# Mutating a nanobody against a DUF370 domain-containing protein

The target is a DUF370 domain-containing protein from Bacillaceae.

Target sequence: MYIHIGEDHMVRASEIIAIIDKDSAVVPETGKSINLSKGSFKSVVITEKNVYLSPLASSTLKKRSYKGKQDY

Starting nanobody, numbered sequentially along the chain: QLQLQESGPGLVKPSETLSLTCTVSGGSVSSRYNLWGWIRQPPGKGLEWIGHINYKRKTSYNPSLENRVTISVDTSKNQFSLKLSSVTAADTAVYYCARVDLEEGMFDHRGQGTLVTVSS

Co-folded model of the target and the binder:
């Protein structure tokens, strides 16, 4: 199952290791993470191959990844 | 060159606390663009993110584990640690410490890891 994480970028849900709210991450402007936002990002998506900066909120991405199932 | 080394007991009794330490060399746990985390892989299953800590000691935990997990850092030893309380057989897994480098866009893991078996 693939999910959209910003722009037209999709990742396989099984490849996602973690979805992290931006508030627990400090990202340099000139970093090499794959930035899918044009301005401020809202979440960090970690996979084994890449780190993505997503314009979508971590709650939105978790909902897509968990098929609407949430346990907070 | 960054190296991460897990240490701790490989056998933990049910209901006790699993305790692991990650020693960092070739980098600093105080680095502001890093997240220091723990992941695990139960036998025959995929990787599961346990949680992480940043340079300001702000933590974020997997919600399914958060009431049993503490991640901490010891800057004087350049180490970070995991405590997982009230373990059961479901907590048997290979445990890895990890660094997310938000500057380089990298997820560093996959040393040997350390197998922790929960068994009486």
């Amino acid at each position: 199952m693939y999910i959209h994480i910003g722009e037209d970028h999709m990742v396989r849900a099984s490849e996602i290791i973690a979805i992290i709210d931006k508030d627990s991450a400090v990202v340099p402007e000139t970093g090499k993470s794959i930035n899918l936002s044009k301005g401020s990002f809202k979440s960090v998506v970690i996979t084994e191959k890449n780190v993505y900066l997503s314009p979508l909120a971590s709650s939105t991405l978790k909902k897509r990844s968990y098929k609407g199932k949430q346990d907070y | 060159q960054l190296q991460l080394q897990e240490s701790g007991p490989g056998l933990v009794k049910p209901s006790e606390t699993l305790s692991l330490t990650c020693t960092v060399s070739g980098g600093s746990v105080s680095s502001r663009y890093n997240l220091w985390g723990w992941i695990r892989q139960p036998p025959g299953k995929g990787l599961e993110w346990i949680g992480h800590i940043n340079y300001k000691r702000k933590t974020s935990y997997n919600p399914s584990l958060e009431n049993r997990v503490t991640i901490s850092v010891d800057t004087s030893k350049n180490q970070f640690s995991l405590k997982l309380s009230s373990v059961t057989a479901a907590d048997t897994a290979v445990y890895y410490c990890a660094r997310v480098d938000l500057e380089e866009g990298m997820f560093d893991h996959r040393g040997q890891g350390t197998l922790v078996t929960v068994s009486s």

All structures and binding effects here are model predictions, so experiments might show something different.

## 1. E103D

The first candidate carries E103D, in CDR3, and its predicted affinity is about the same as that of the starting design. Aspartate, like glutamate, rests against target P28 and makes a backbone-to-backbone hydrogen bond with target K32, so neither contact seems to need the longer side chain. Binder K58 loses its hydrogen bond to the backbone of target D23. The starting design remains the running best.

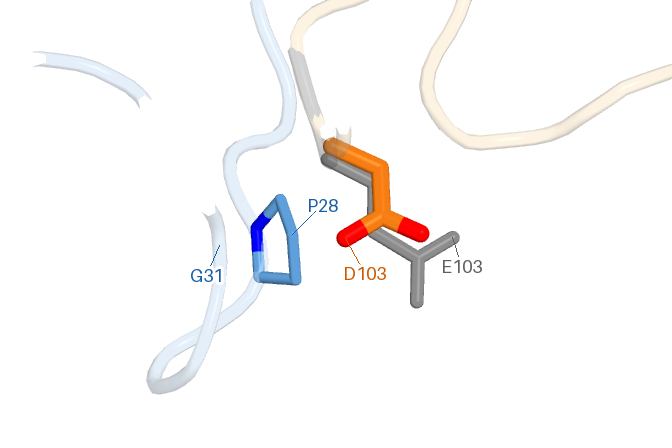
E103D near target P28 and G31, with the old side chain in gray, the new one in orange and target residues in blue. Throughout, dashed lines are the polar contacts of just the one model drawn; some don't hold up in repeat predictions, and the text doesn't count them.

## 2. M106G

With the running best as the baseline, M106G in CDR3 lowers predicted affinity. Methionine only grazes target V51, yet the glycine candidate cannot be placed reliably on the target. So slight a contact hardly explains the loss; glycine may instead make the loop too flexible.

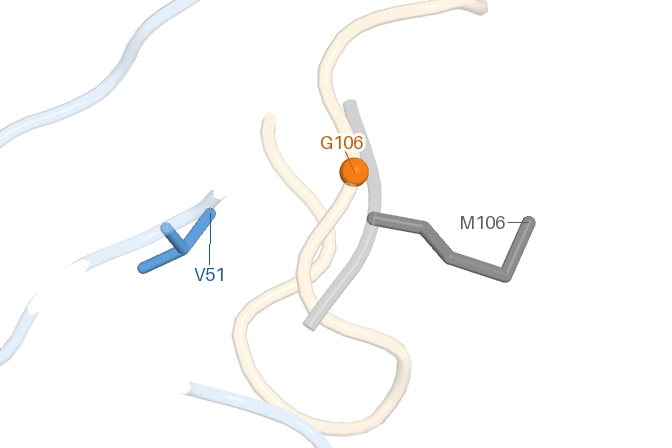
M106G beside target V51.

## 3. R32Y

Versus the running best, R32Y in CDR1 is predicted to bind worse. Arginine has only marginal contact with target V26, and replacing its flexible, charged chain with an aromatic ring leaves the binding mode uncertain. The contacts do not reveal why.

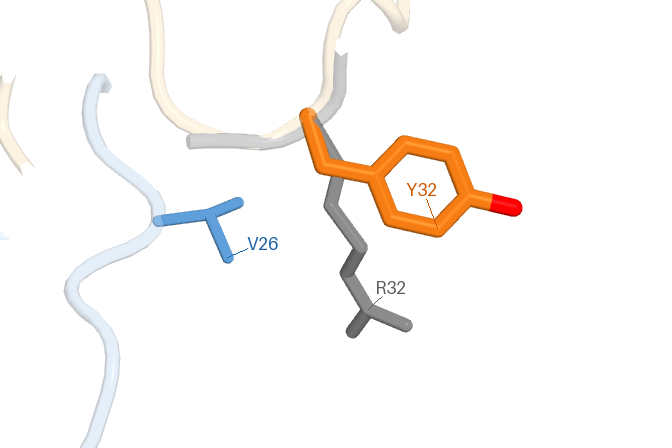
R32Y beside target V26.

## 4. G105R

Next comes G105R, in CDR3, and predicted affinity worsens. Glycine lies just within reach of target K32, S33 and V51, while arginine yields no dependable bound arrangement. A long side chain probably fits poorly where the loop approaches the target so closely.

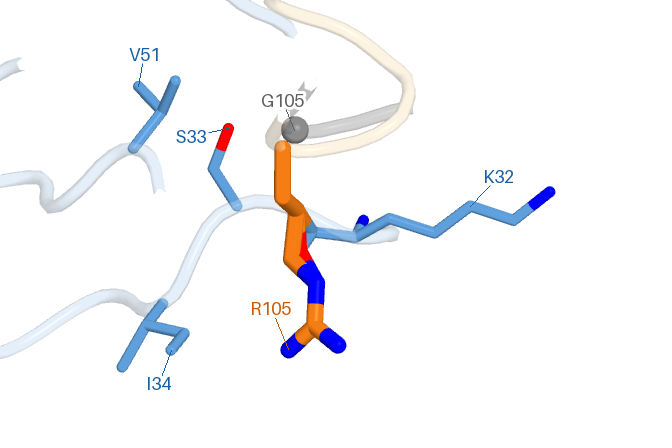
G105R among target K32, S33, I34 and V51.

## 5. G105Q

Relative to the running best, G105Q sharply lowers computed affinity. Glycine's light contacts with target K32, S33 and V51 again give way to an uncertain complex. Glutamine is neutral, so arginine's charge cannot be the whole problem: this position may need glycine's small size or backbone freedom.

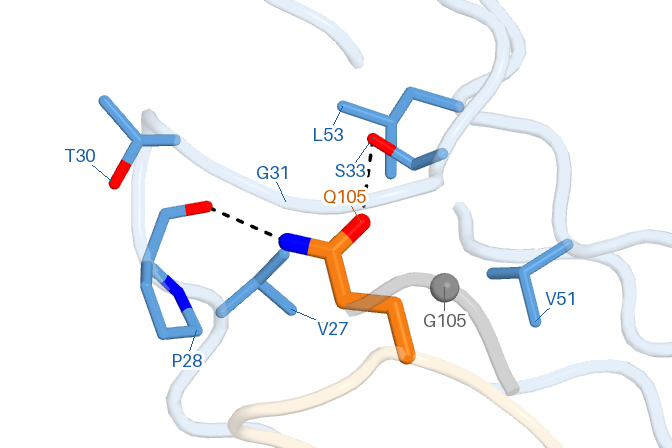
G105Q with target residues including P28, S33 and V51.

## 6. Y55M

Against the running best, Y55M in CDR2 is expected to bind about equally well. Tyrosine brushes target V26, and methionine makes no lasting contact. Elsewhere, binder K56 gains contact with target V26 and binder F107 with target E48, while binder L102 leaves target V27 and binder K58 loses its bond to target D23. These changes may roughly cancel, and the mutation is not kept.

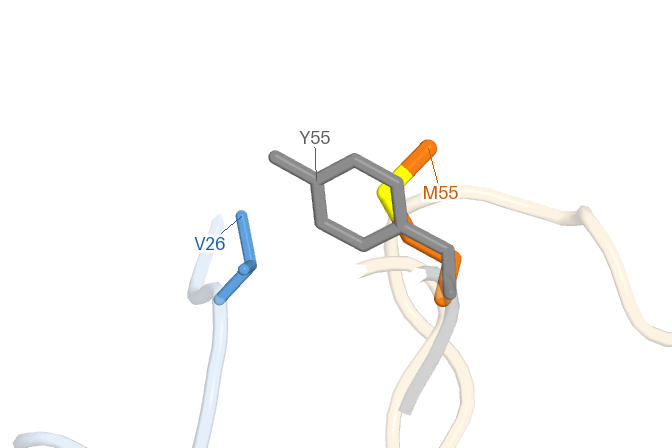
Y55M beside target V26.

## 7. Y33L

This candidate carries Y33L, in CDR1, and modelled affinity falls. Tyrosine lies against V26, V27 and P28 of a target loop, whereas the leucine candidate has no well-defined placement. Leucine is hydrophobic but branched rather than flat, which suggests that hydrophobicity alone is not enough here.

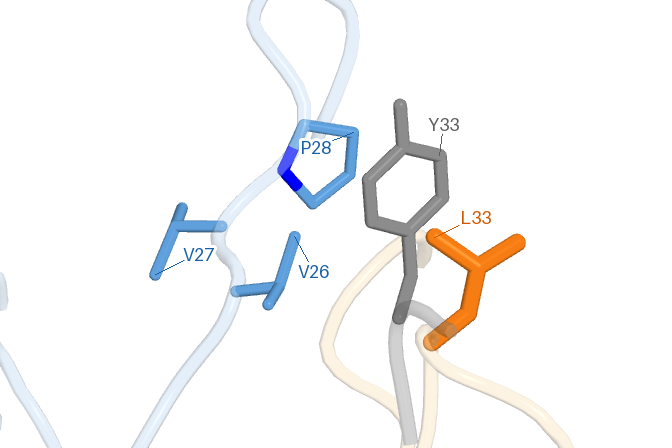
Y33L against target V26, V27 and P28.

## 8. V100F

Taking the running best as the baseline, V100F in CDR3 reduces predicted affinity. Valine makes a nonpolar contact with I46, on a target strand. With phenylalanine the bound geometry becomes unreliable, plausibly because the ring needs more room than this spot offers.

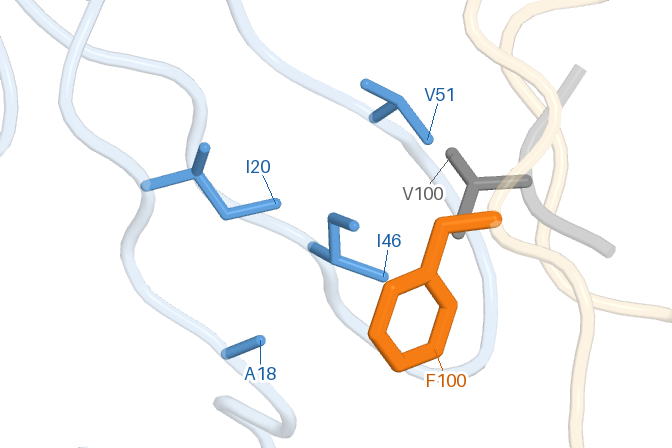
V100F among target A18, I20, I46 and V51.

## 9. N54Q

Versus the running best, N54Q in CDR2 is predicted to bind better. Asparagine scarcely reaches target S24, whereas glutamine sits against target A25 and V26 and hydrogen-bonds to the V26 backbone. One extra methylene apparently brings the same amide within reach of a partner. Binder H52 loses its hydrogen bond to target S24, and binder L102 its contact with target A25, but the trade seems worthwhile. N54Q is carried forward in the new running best.

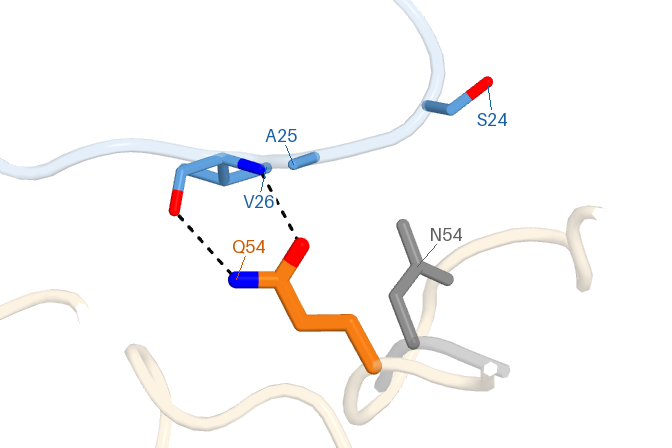
N54Q alongside target S24, A25 and V26.

## 10. Y33I

With Y33I, predicted affinity drops steeply. Tyrosine's contact with target V26, V27 and P28 shrinks to a glancing touch on P28. Binder Q54 also loses contact with target A25, and binder E103 with target P28. As with leucine, a branched aliphatic side chain seems ill suited to this position.

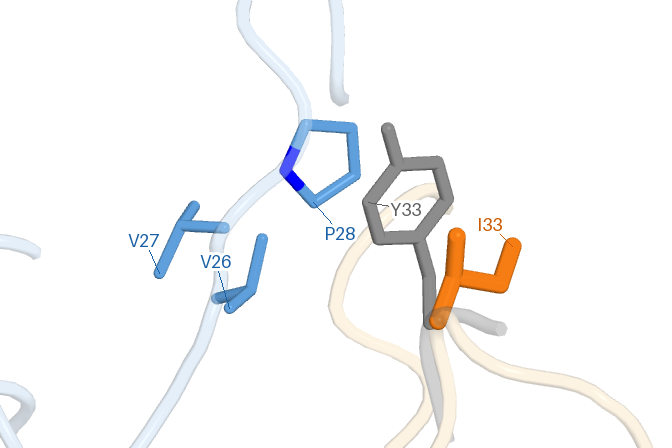
Y33I against target V26, V27 and P28.

## 11. L35V

Compared with the running best, L35V in CDR1 greatly lowers expected affinity. Leucine rests on target A25, and the valine candidate finds no convincing fit. Alanine protrudes very little, so reaching it may require leucine's extra length.

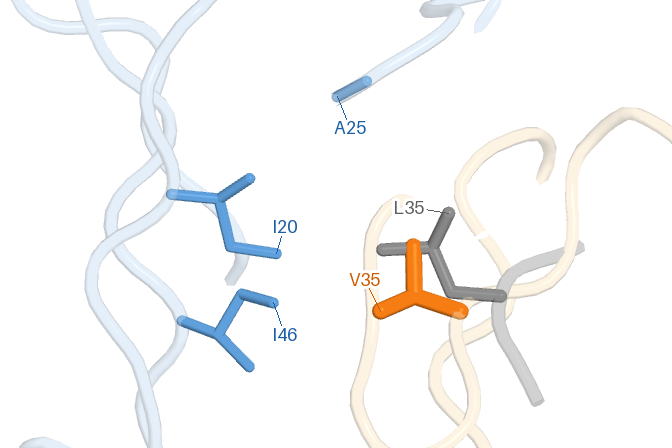
L35V near target I20, A25 and I46.

## 12. L102Y

Against the running best, L102Y in CDR3 is predicted to bind far worse. Leucine makes a hydrophobic contact with target V27, but with tyrosine the complex is too uncertain to assign contacts. The larger, rigid ring probably cannot reproduce leucine's fit.

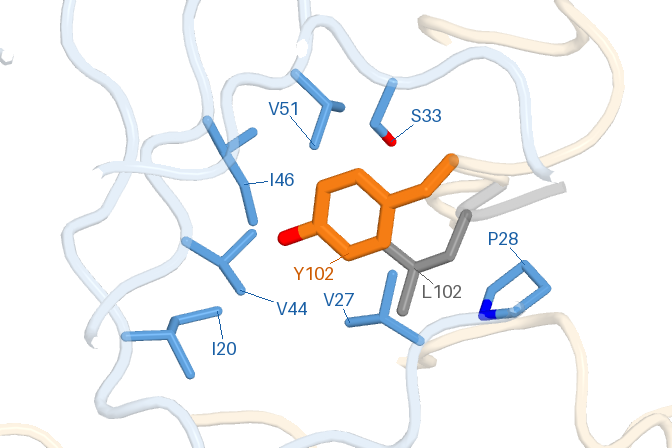
L102Y laid onto the earlier design's pose, with target residues including V27, P28, S33 and V51.

## 13. V100E

The next mutation is V100E, and computed affinity worsens greatly. Valine's contact with target I46 gives way to an unresolved binding mode. Burying a carboxylate against a nonpolar surface is generally costly, and together with V100F this suggests a need for something both compact and hydrophobic.

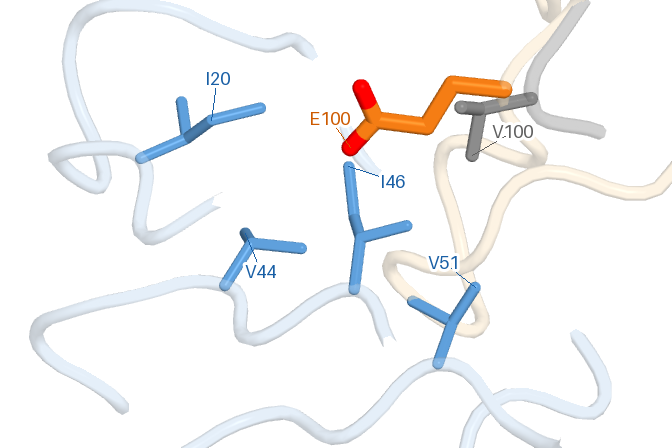
V100E laid onto the earlier design's pose, near target I20, V44, I46 and V51.

## 14. G105I

With the running best as the baseline, G105I cuts predicted affinity severely. In the running best, glycine makes a backbone-to-backbone hydrogen bond with target V51. Isoleucine lacks that bond and instead presses against target K32, S33, N50 and V51. Binder L102 also gains contact with target V51, and binder F107 with target E48. More contact need not mean a better fit: every replacement tried here fares worse, probably because a side chain hinders the backbone's close approach.

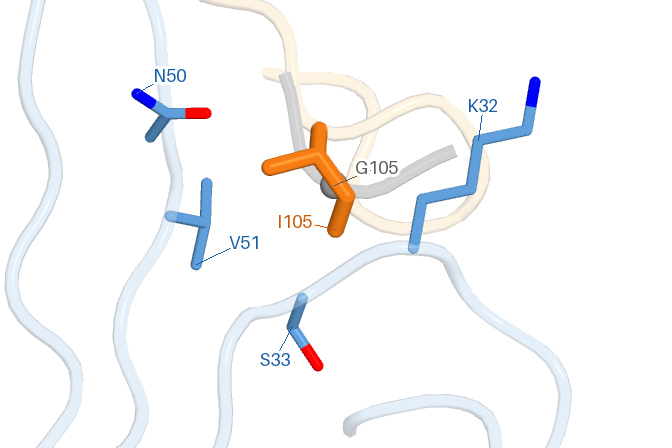
G105I among target K32, S33, N50 and V51.

## 15. R57W

Versus the running best, R57W in CDR2 is modelled to bind about as well. Arginine has no persistent contact in the running best, while tryptophan settles against target A25 and V26. Binder E103, however, loses contact with target P28, which may offset the gain. The running best is unchanged.

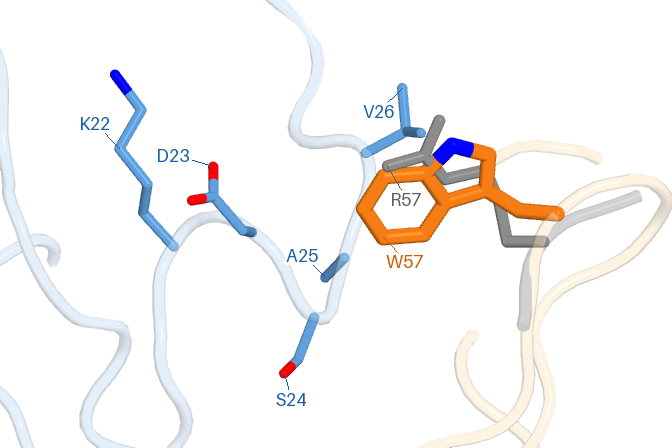
R57W alongside target K22 through V26.

## 16. Y33S

This candidate carries Y33S, and predicted affinity improves. Serine gives up tyrosine's contact with target V26 and V27 and only skims P28, while binder Q54 loses contact with target A25. In exchange, binder H52 meets target S24, and binder R110, in the framework, forms a salt bridge with target E48.

A small polar residue may let the nanobody seat itself better, whereas leucine and isoleucine keep bulk without offering tyrosine's flat face. Y33S joins N54Q in the running best.

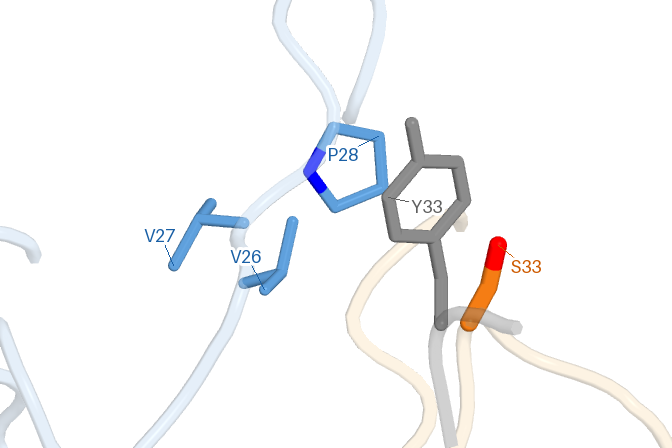
Y33S against target V26, V27 and P28.

## 17. Q54N

Relative to the running best, the reversal Q54N strongly lowers predicted affinity. Glutamine touches target V26 and hydrogen-bonds to its backbone; with asparagine, no trustworthy complex emerges. The longer reach thus appears to matter with serine at binder position 33 as well, and Q54 stays.

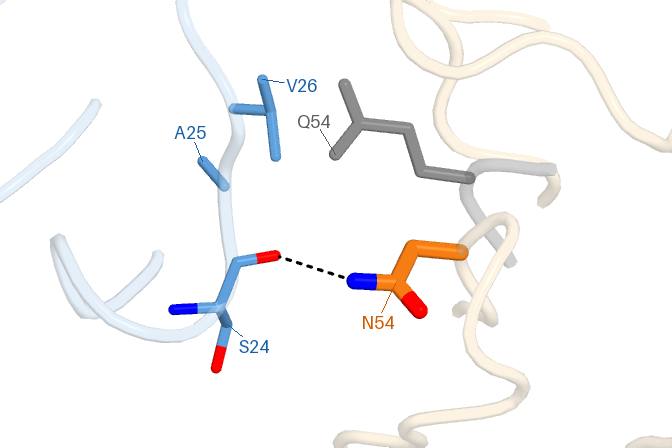
Q54N alongside target S24, A25 and V26.

## 18. L102I

Against the running best, L102I is expected to bind far worse. Leucine contacts target V27 and P28. Isoleucine keeps V27 and adds a hydrogen bond from its backbone to target S33, but it loses P28, the nanobody shifts, and the salt bridge from binder R110 to target E48 breaks. The two side chains are isomers, so shape is the likely cause.

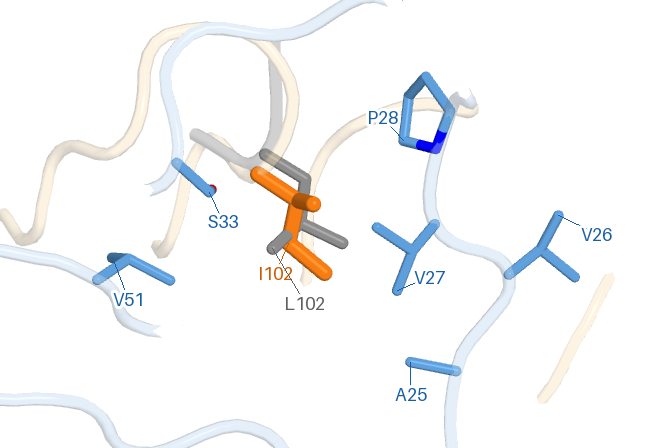
L102I with target residues including V27, P28 and S33.

## 19. L102W

With L102W, modelled affinity falls sharply. Leucine fits against target V27 and P28, whereas the tryptophan candidate cannot be positioned with any certainty. Two aromatics and an isomer all fare badly here, pointing to a preference for both the size and the branching of leucine.

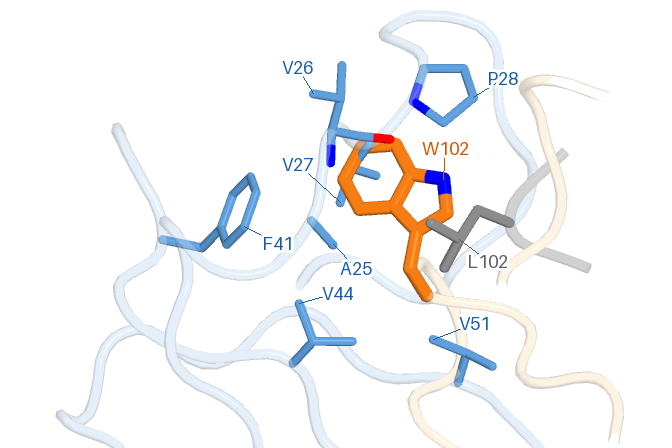
L102W laid onto the earlier design's pose, with target residues including V27, P28, F41 and V44.

## What this target wants from a binder

The best design overall carries N54Q and Y33S. It is predicted to bind far better than the starting nanobody, with moderate confidence in the modelled interface.

Final sequence: QLQLQESGPGLVKPSETLSLTCTVSGGSVSSRSNLWGWIRQPPGKGLEWIGHIQYKRKTSYNPSLENRVTISVDTSKNQFSLKLSSVTAADTAVYYCARVDLEEGMFDHRGQGTLVTVSS

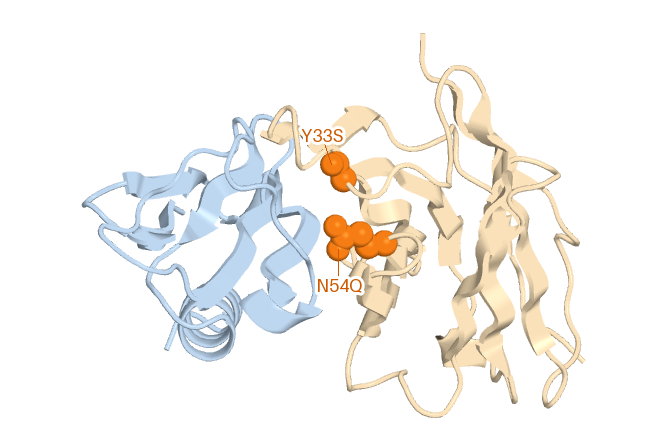
The whole final complex, with the target in pale blue, the binder in pale orange and the side chains that differ from the start as orange spheres.

The predictions favor closely fitted hydrophobic side chains: binder L35 on target A25, binder V100 on target I46, and binder L102 on target V27 and P28. Binder W49 and F107 add aromatic cover over target I17, A18 and I46, though neither is varied here.

They also favor hydrogen bonds to the target's backbone. Binder position 54 does better with glutamine, which reaches target V26, and position 105 with glycine, which pairs with target V51. Binder position 103 bonds to target K32 through its own backbone and accepts either acidic residue. Salt bridges from binder E104 and R110 to target K32 and E48, respectively, and contacts from binder H52, K58 and S60 around target S24 are present but untested by mutation.

At binder position 33, the predictions favor serine over tyrosine, and either over leucine or isoleucine. They argue against a side chain at 105, a ring or negative charge at 100, shortening 35 or 54, and reshaping 102. They also favor keeping binder R32 and M106, where light contact with the target does not make a residue safe to replace.